The target is a PAAR domain-containing protein from Halomonas.

Target sequence: MKIDGKSVAFVGDKVECDCTNGPHHIITGTNVVERVEKNGEKNSIARIGDKTSCGAIIKSGSNEIGIDGTGVAVDGSLTSCGGIVRVVEK

Starting binder sequence: DPLIFLRNIPMKFEDGTVVDIQIYRRGDRFVIYIFDKDGNLLIEKNSDSPRARVEFYNKDGRLLFILTAELIDGELDSRLLLYD

Predicted complex (target, then binder):
Amino acid sequence: MKIDGKSVAFVGDKVECDCTNGPHHIITGTNVVERVEKNGEKNSIARIGDKTSCGAIIKSGSNEIGIDGTGVAVDGSLTSCGGIVRVVEK
Amino acid sequence: DPLIFLRNIPMKFEDGTVVDIQIYRRGDRFVIYIFDKDGNLLIEKNSDSPRARVEFYNKDGRLLFILTAELIDGELDSRLLLYD
């Protein structure tokens, strides 16, 4: 799924950052939208303000789709620890 | 019963499908509209129960999403499951 040519991010998507105890990933989202994975697992869509495993929050995203008024996270979204959300194409 | 707006979910899919999903409440039931990119109504679902469920397929018959809706403690709980 893409917005503005960028893949939308979900819980479990990678975060590239210099934080310790890596690797890191998105850990919170909203179940208003969920991606169904090949193994049947459901992962919530991530938005600006959602958290990462290194304790950061997602700071940027796309406002083209607002889920309850909050923009969604995408590939390239910045985190408060200076990290970057990376969505692997499936 | 009046038609009460609850939530709007616009979606773009990798196959180029564009929809605008609109969820309304009428009493203890739901009315769900799905529009295309031009505003044409594709689906109108009037639920028969306090739960609503809509399955949406693209032009090739491939399932794109399942939408469910219910009220929990008077608040909307809707889930859009993407199979794209």

All structures here are computed, and each swap's effect is inferred from the predicted interface rather than measured.

If L82F goes into the binder, is the predicted complex more or less stable? Less stable. Leu82, on the binder's seventh strand, touches the target's Phe10, Val33 and Glu34 and forms backbone hydrogen bonds with Glu34 and Val36. Phenylalanine keeps all this and reaches Arg35 too, so lost contacts are not the explanation. Perhaps a rigid ring fits less comfortably.

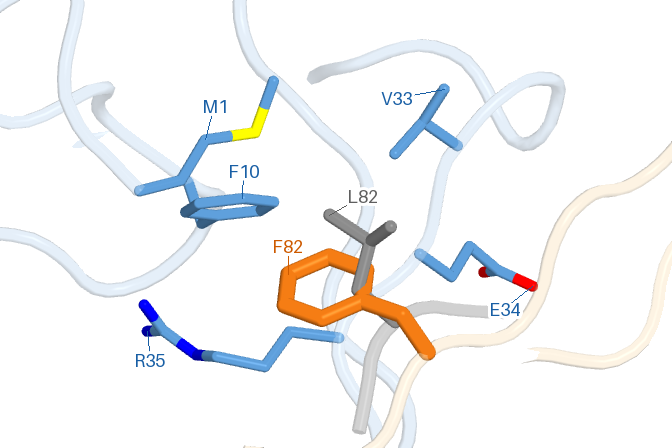
L82F beside the target's Phe10, Val33, Glu34 and Arg35, with the old side chain gray, the new one orange and target residues blue. Dashes in these pictures mark polar contacts in a single prediction; the description keeps to bonds found in a majority of the models.

Does the R62K design show enhanced predicted affinity over the current lead, the starting binder? No, comparable. Neither side chain makes lasting contact with the target from this binder loop, and the positive charge is preserved. The swap is not kept.

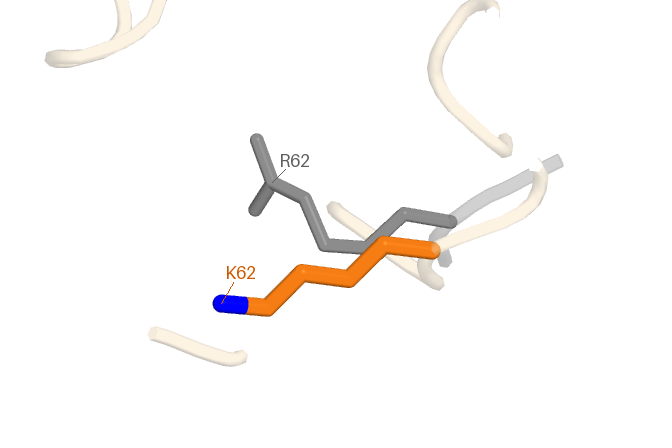
R62K, with no target residue near enough to draw.

Does D84E make a better or a worse binder in the model? Neither. The binder's last residue, Asp84, only grazes the target's Met1. The longer glutamate hydrogen-bonds to that residue's backbone, but a bond at a chain end may be worth little. Asp84 stays.

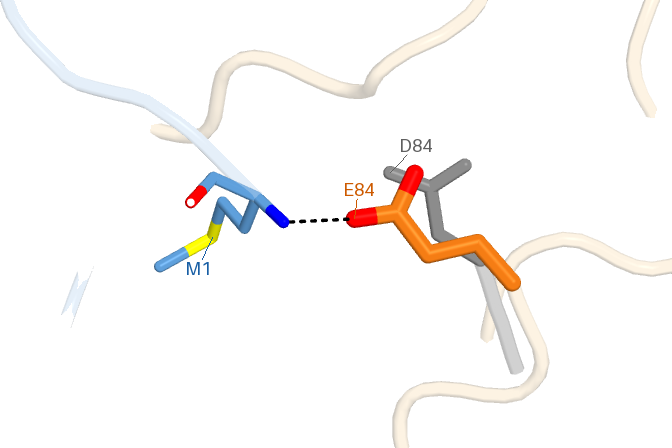
D84E beside the target's Met1.

Is the design with L80R and L81I predicted to gain or lose affinity? To lose a great deal. In the current lead, Leu80 lies against the target's Val33, and Leu81 against Glu34, Val36 and Lys42. With both swaps, the model cannot place the binder reliably, and this design alone cannot tell us which is responsible.

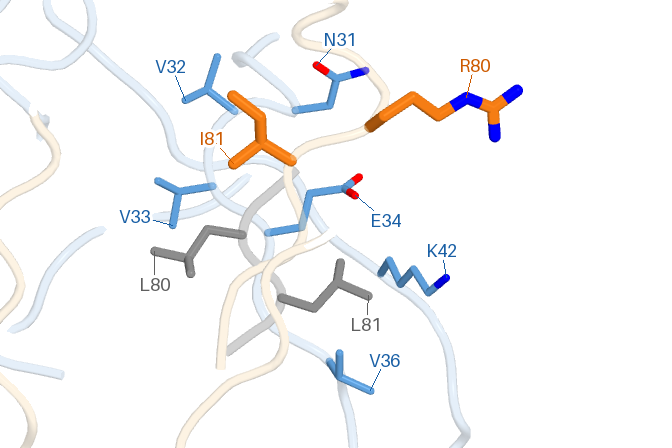
L80R and L81I laid onto the earlier pose, near the target's Val32, Val33, Glu34, Val36 and Lys42.

Is E14L an upgrade for predicted binding? No, a downgrade. The binder's Glu14 reaches from a loop to hydrogen-bond with the backbone of the target's Met1. Leucine's side chain cannot do that and merely brushes Met1, Glu89 and Lys90, which suggests that the polar contact matters.

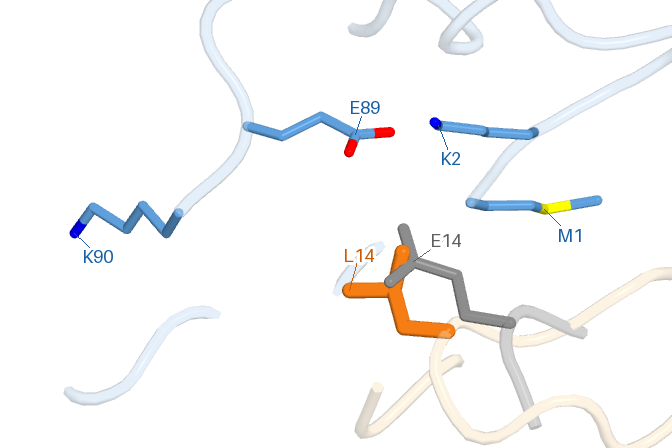
E14L near the target's Met1, Lys2, Glu89 and Lys90.

E14Y with S78H: a predicted gain, loss or wash? A large loss. Tyr14 trades the hydrogen bond to the target's Met1 for contact with Glu89 and Lys90, while binder position 78 stays marginal. The binder shifts, gaining backbone bonds to the target's Lys2 and Asp4, but its Arg7 loses both Val32 and a salt bridge to Asp68. Neither swap can be singled out.

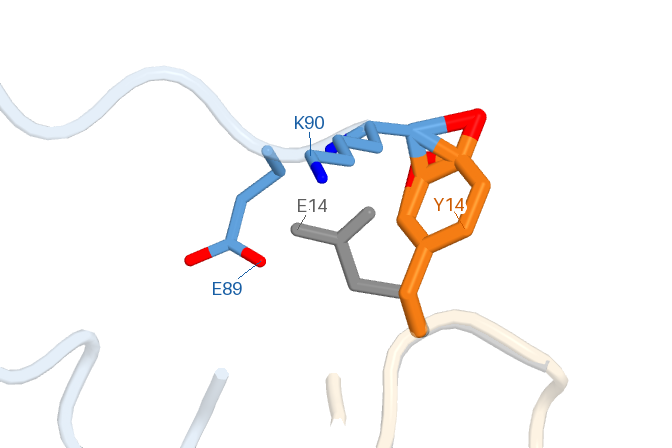
E14Y beside the target's Glu89 and Lys90, with the old binder laid onto the new pose.

With L80R alone, is the modelled complex more or less stable? Far less stable. Arg80 keeps the backbone bonds to the target's Val32 and Glu34 but gives up leucine's contact with Val33. The binder shifts, and its Arg7 again loses its partners. A charged group probably suits this hydrophobic spot poorly, and this swap could account for the earlier loss alongside L81I.

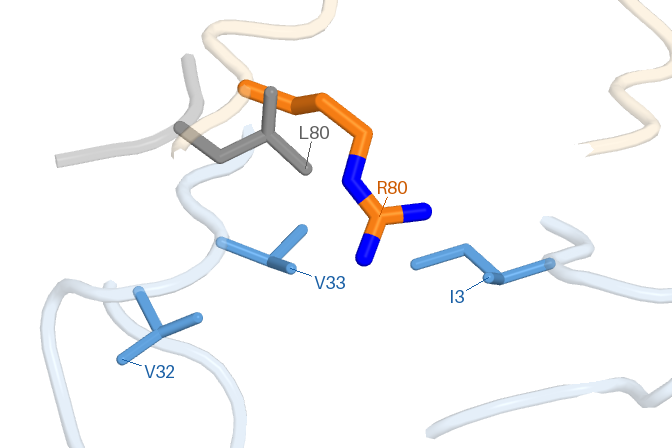
L80R near the target's Ile3, Val32 and Val33.

Does D84M enhance predicted affinity? No, it diminishes it. Methionine rests against the target's Met1 and Arg35, making more contact than aspartate does. Since glutamate is tolerated here, this end of the binder may prefer an acidic side chain to a greasy one.

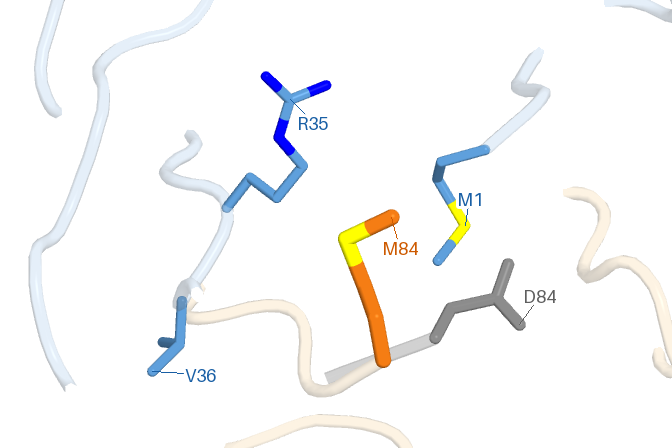
D84M near the target's Met1, Arg35 and Val36.

Do L82I and Y83F together make a better or a worse binder? A worse one, by prediction. Ile82 keeps the backbone bonds and the target's Phe10, but exchanges side-chain contact with Val33 and Glu34 for Met1 and Arg35. Phe83 touches the target's Val36 as tyrosine does. The cost could lie in isoleucine's different branching, the missing hydroxyl, or both.

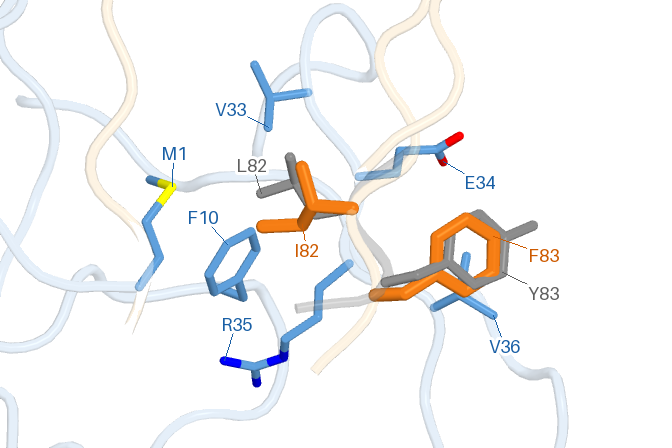
L82I and Y83F with the target's Met1, Phe10, Val33, Arg35 and Val36.

Is the design with R79Y and L82W expected to gain or lose affinity? To lose heavily. The binder shifts: Trp82 retains only the target's Val33, and the backbone bond to Val36 passes to Tyr79, a position that previously just skimmed the target. The strand pairing seems to have slipped, though either bulky ring could be the cause.

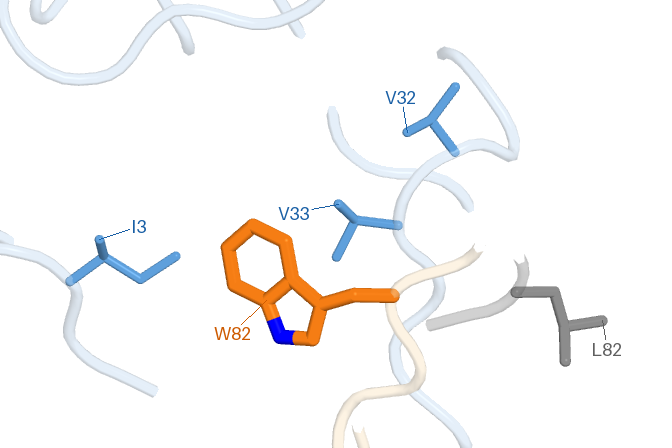
L82W near the target's Ile3, Val32 and Val33, with the old binder laid onto the new pose.

Is Y83M an upgrade in the model? No, a steep downgrade. The binder's Tyr83 leans on the target's Val36, whereas methionine finds no lasting contact. A broad, flat ring probably covers that valine in a way a flexible chain cannot.

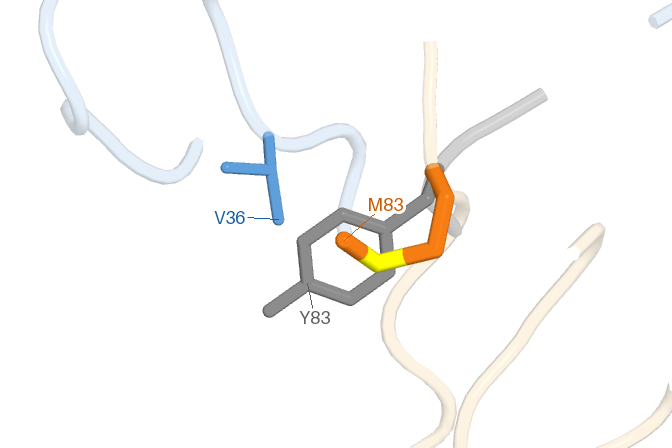
Y83M beside the target's Val36.

And P10Y: a predicted gain, loss or wash? A large gain, and this design becomes the current lead. Pro10, on the binder's first strand, touches the target's Ile65. Tyr10 instead lies against Glu64 and forms a backbone hydrogen bond with Gly66. Nearby, the binder's Asn8 now bonds to Asp68 and its Ile9 meets Val32, although its Met11 and Leu82 shed some contacts. Proline lacks the backbone NH used in strand pairing, so removing it may matter more than adding the ring.

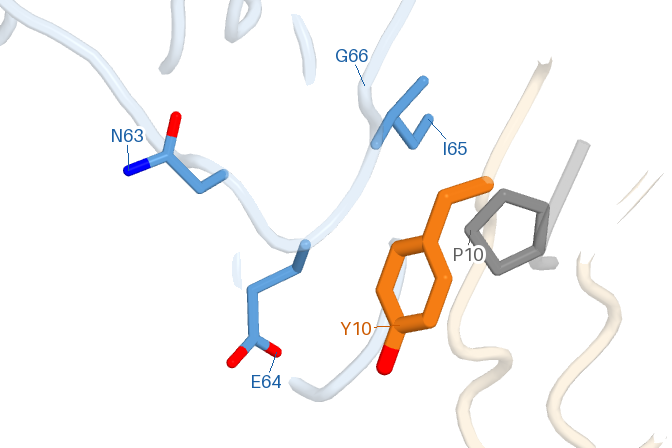
P10Y beside the target's Asn63, Glu64, Ile65 and Gly66.

If L80Y and L82K go into the current lead, is the predicted complex more or less stable? Far less stable. Both binder leucines touch the target's Val33 and pair with its strand. With a large ring at one position and a charge at the other, no dependable binding arrangement emerges. Disrupted hydrophobic packing is plausible, but we cannot divide the blame.

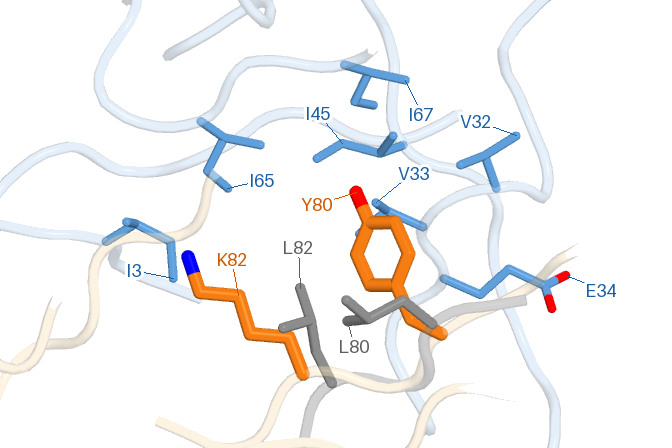
L80Y and L82K laid onto the earlier pose, near the target's Ile3, Val33, Glu34, Ile65 and Ile67.

Does R7K with R79I enhance predicted affinity? No, it falls sharply. The binder's Arg7 touches the target's Val32 and forms the salt bridge to Asp68, while Arg79 only skims Asn31, Val32 and Glu34. The model cannot settle on a placement for this design. Lysine may be a poor stand-in for arginine's reach and forked tip, but R79I remains a suspect too.

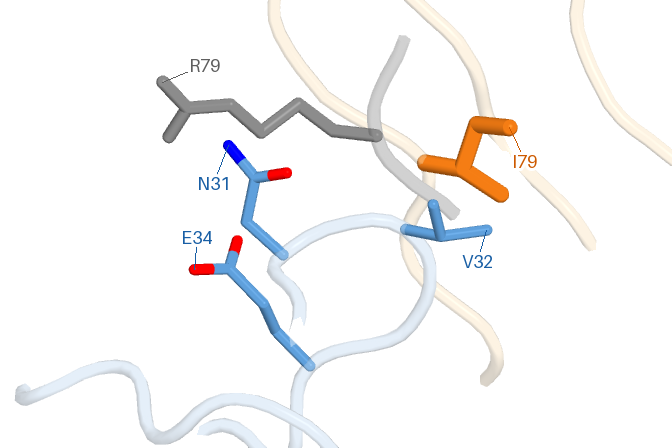
R79I near the target's Asn31, Val32 and Glu34.

Do L6M and L82M make a better or a worse binder? Neither, in the prediction, so both are dropped. Binder position 6 stays in faint contact with the target's Asp68. Met82 preserves leucine's backbone bonds and its contacts with Met1 and Val33, adding Phe10 and Arg35. A flexible hydrophobic chain appears acceptable here, though the extra contacts bring no evident benefit.

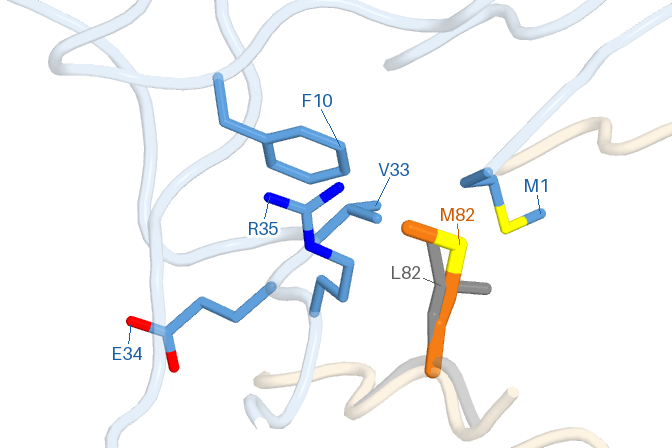
L82M with the target's Met1, Phe10, Val33, Glu34 and Arg35.

Is F30L predicted to gain or lose affinity? Neither; affinity probably holds. This position, on the binder's third strand, makes no persistent contact with the target as either residue. The current lead is unchanged.

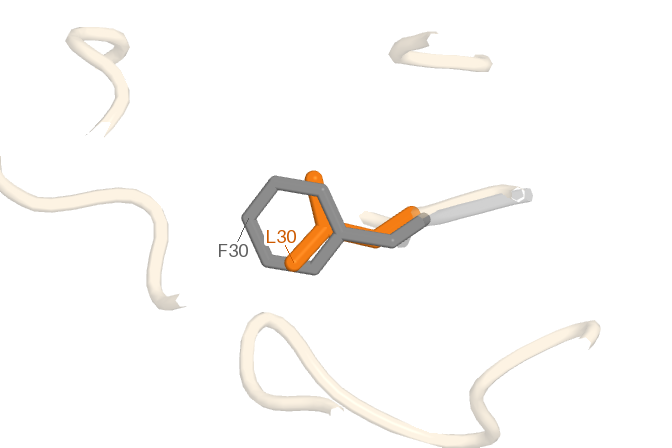
F30L, with no target residue within drawing distance.

Is I9R with E14T an upgrade for modelled binding? No, a downgrade. Arg9 swaps isoleucine's contact with the target's Val32 for a hydrogen bond to the Gly66 backbone. Thr14 loses glutamate's contacts in the current lead, with Lys2, Asp4 and the Gly5 backbone. The binder shifts, its Tyr10 pairing with Asp4 while its Arg7 and Asn8 let go of Asp68. Either swap might drive this rearrangement.

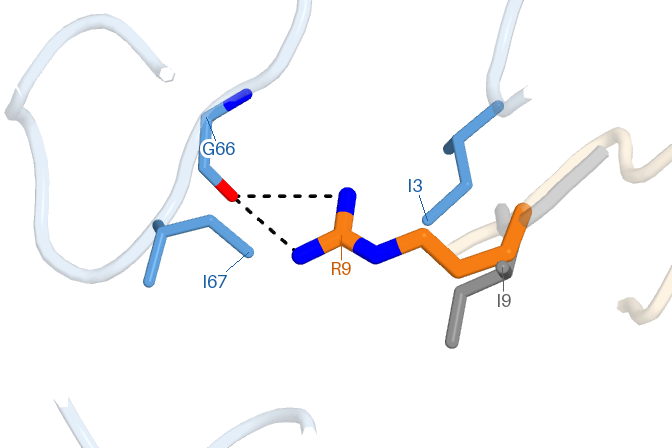
I9R near the target's Ile3, Gly66 and Ile67, with the old binder laid onto the new pose.

F30L with L63F: a predicted gain, loss or wash? A gain, and both swaps are kept. Neither binder position holds a contact with the target before or after, so the contacts offer no explanation. F30L alone changes little, which points to L63F or the combination, perhaps acting through the binder's own packing.

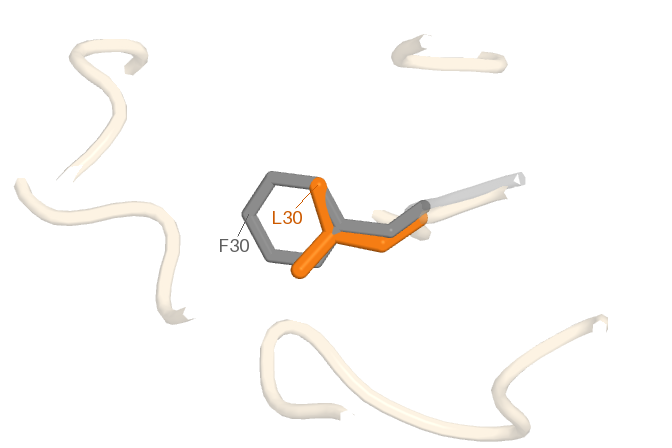
F30L, shown without target residues because none lies close enough.

This design, carrying P10Y, F30L and L63F, is the best overall. It is predicted to bind far better than the starting binder, and the model is confident of its interface.

Final binder sequence: DPLIFLRNIYMKFEDGTVVDIQIYRRGDRLVIYIFDKDGNLLIEKNSDSPRARVEFYNKDGRFLFILTAELIDGELDSRLLLYD

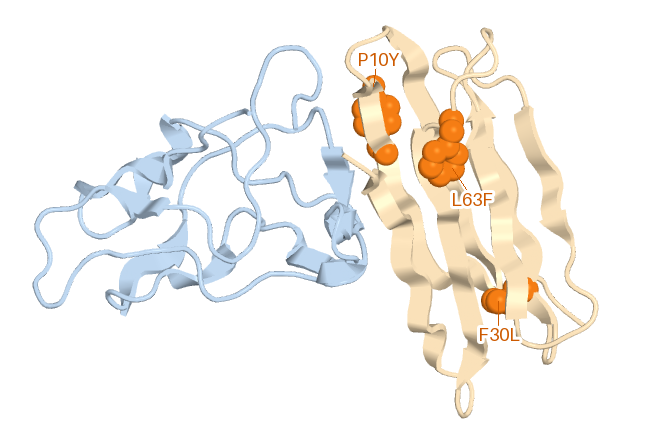
The final complex, with the target pale blue, the binder pale orange and the changed side chains as orange spheres.

So what does this target want? The predictions favor two binder strands that pair backbone to backbone with it, one along the target's Val32 to Val36 and the other along Glu64 to Asp68.

On the binder's seventh strand, they favor leucine at 80 against the target's Val33, leucine or possibly methionine at 82, and tyrosine at 83, which joins Leu81 in covering Val36. An acidic residue suits position 84. On the first strand, they favor tyrosine over proline at 10, where it pairs with the target's Gly66. The best design also retains Arg7 for the salt bridge to Asp68 and Ile9 against Val32, though neither is tested alone. Just beyond, Glu14 supplies hydrogen bonds to the target's backbone, and away from the interface Phe63 with Leu30 appears to help.

The predictions argue against a positive charge at 80, a ring at 82, methionine at 83 or 84, and leucine at 14. Added contacts alone are a poor guide: the designs that shift the binder and break Arg7's hold on the target all fare worse, whatever they pick up elsewhere.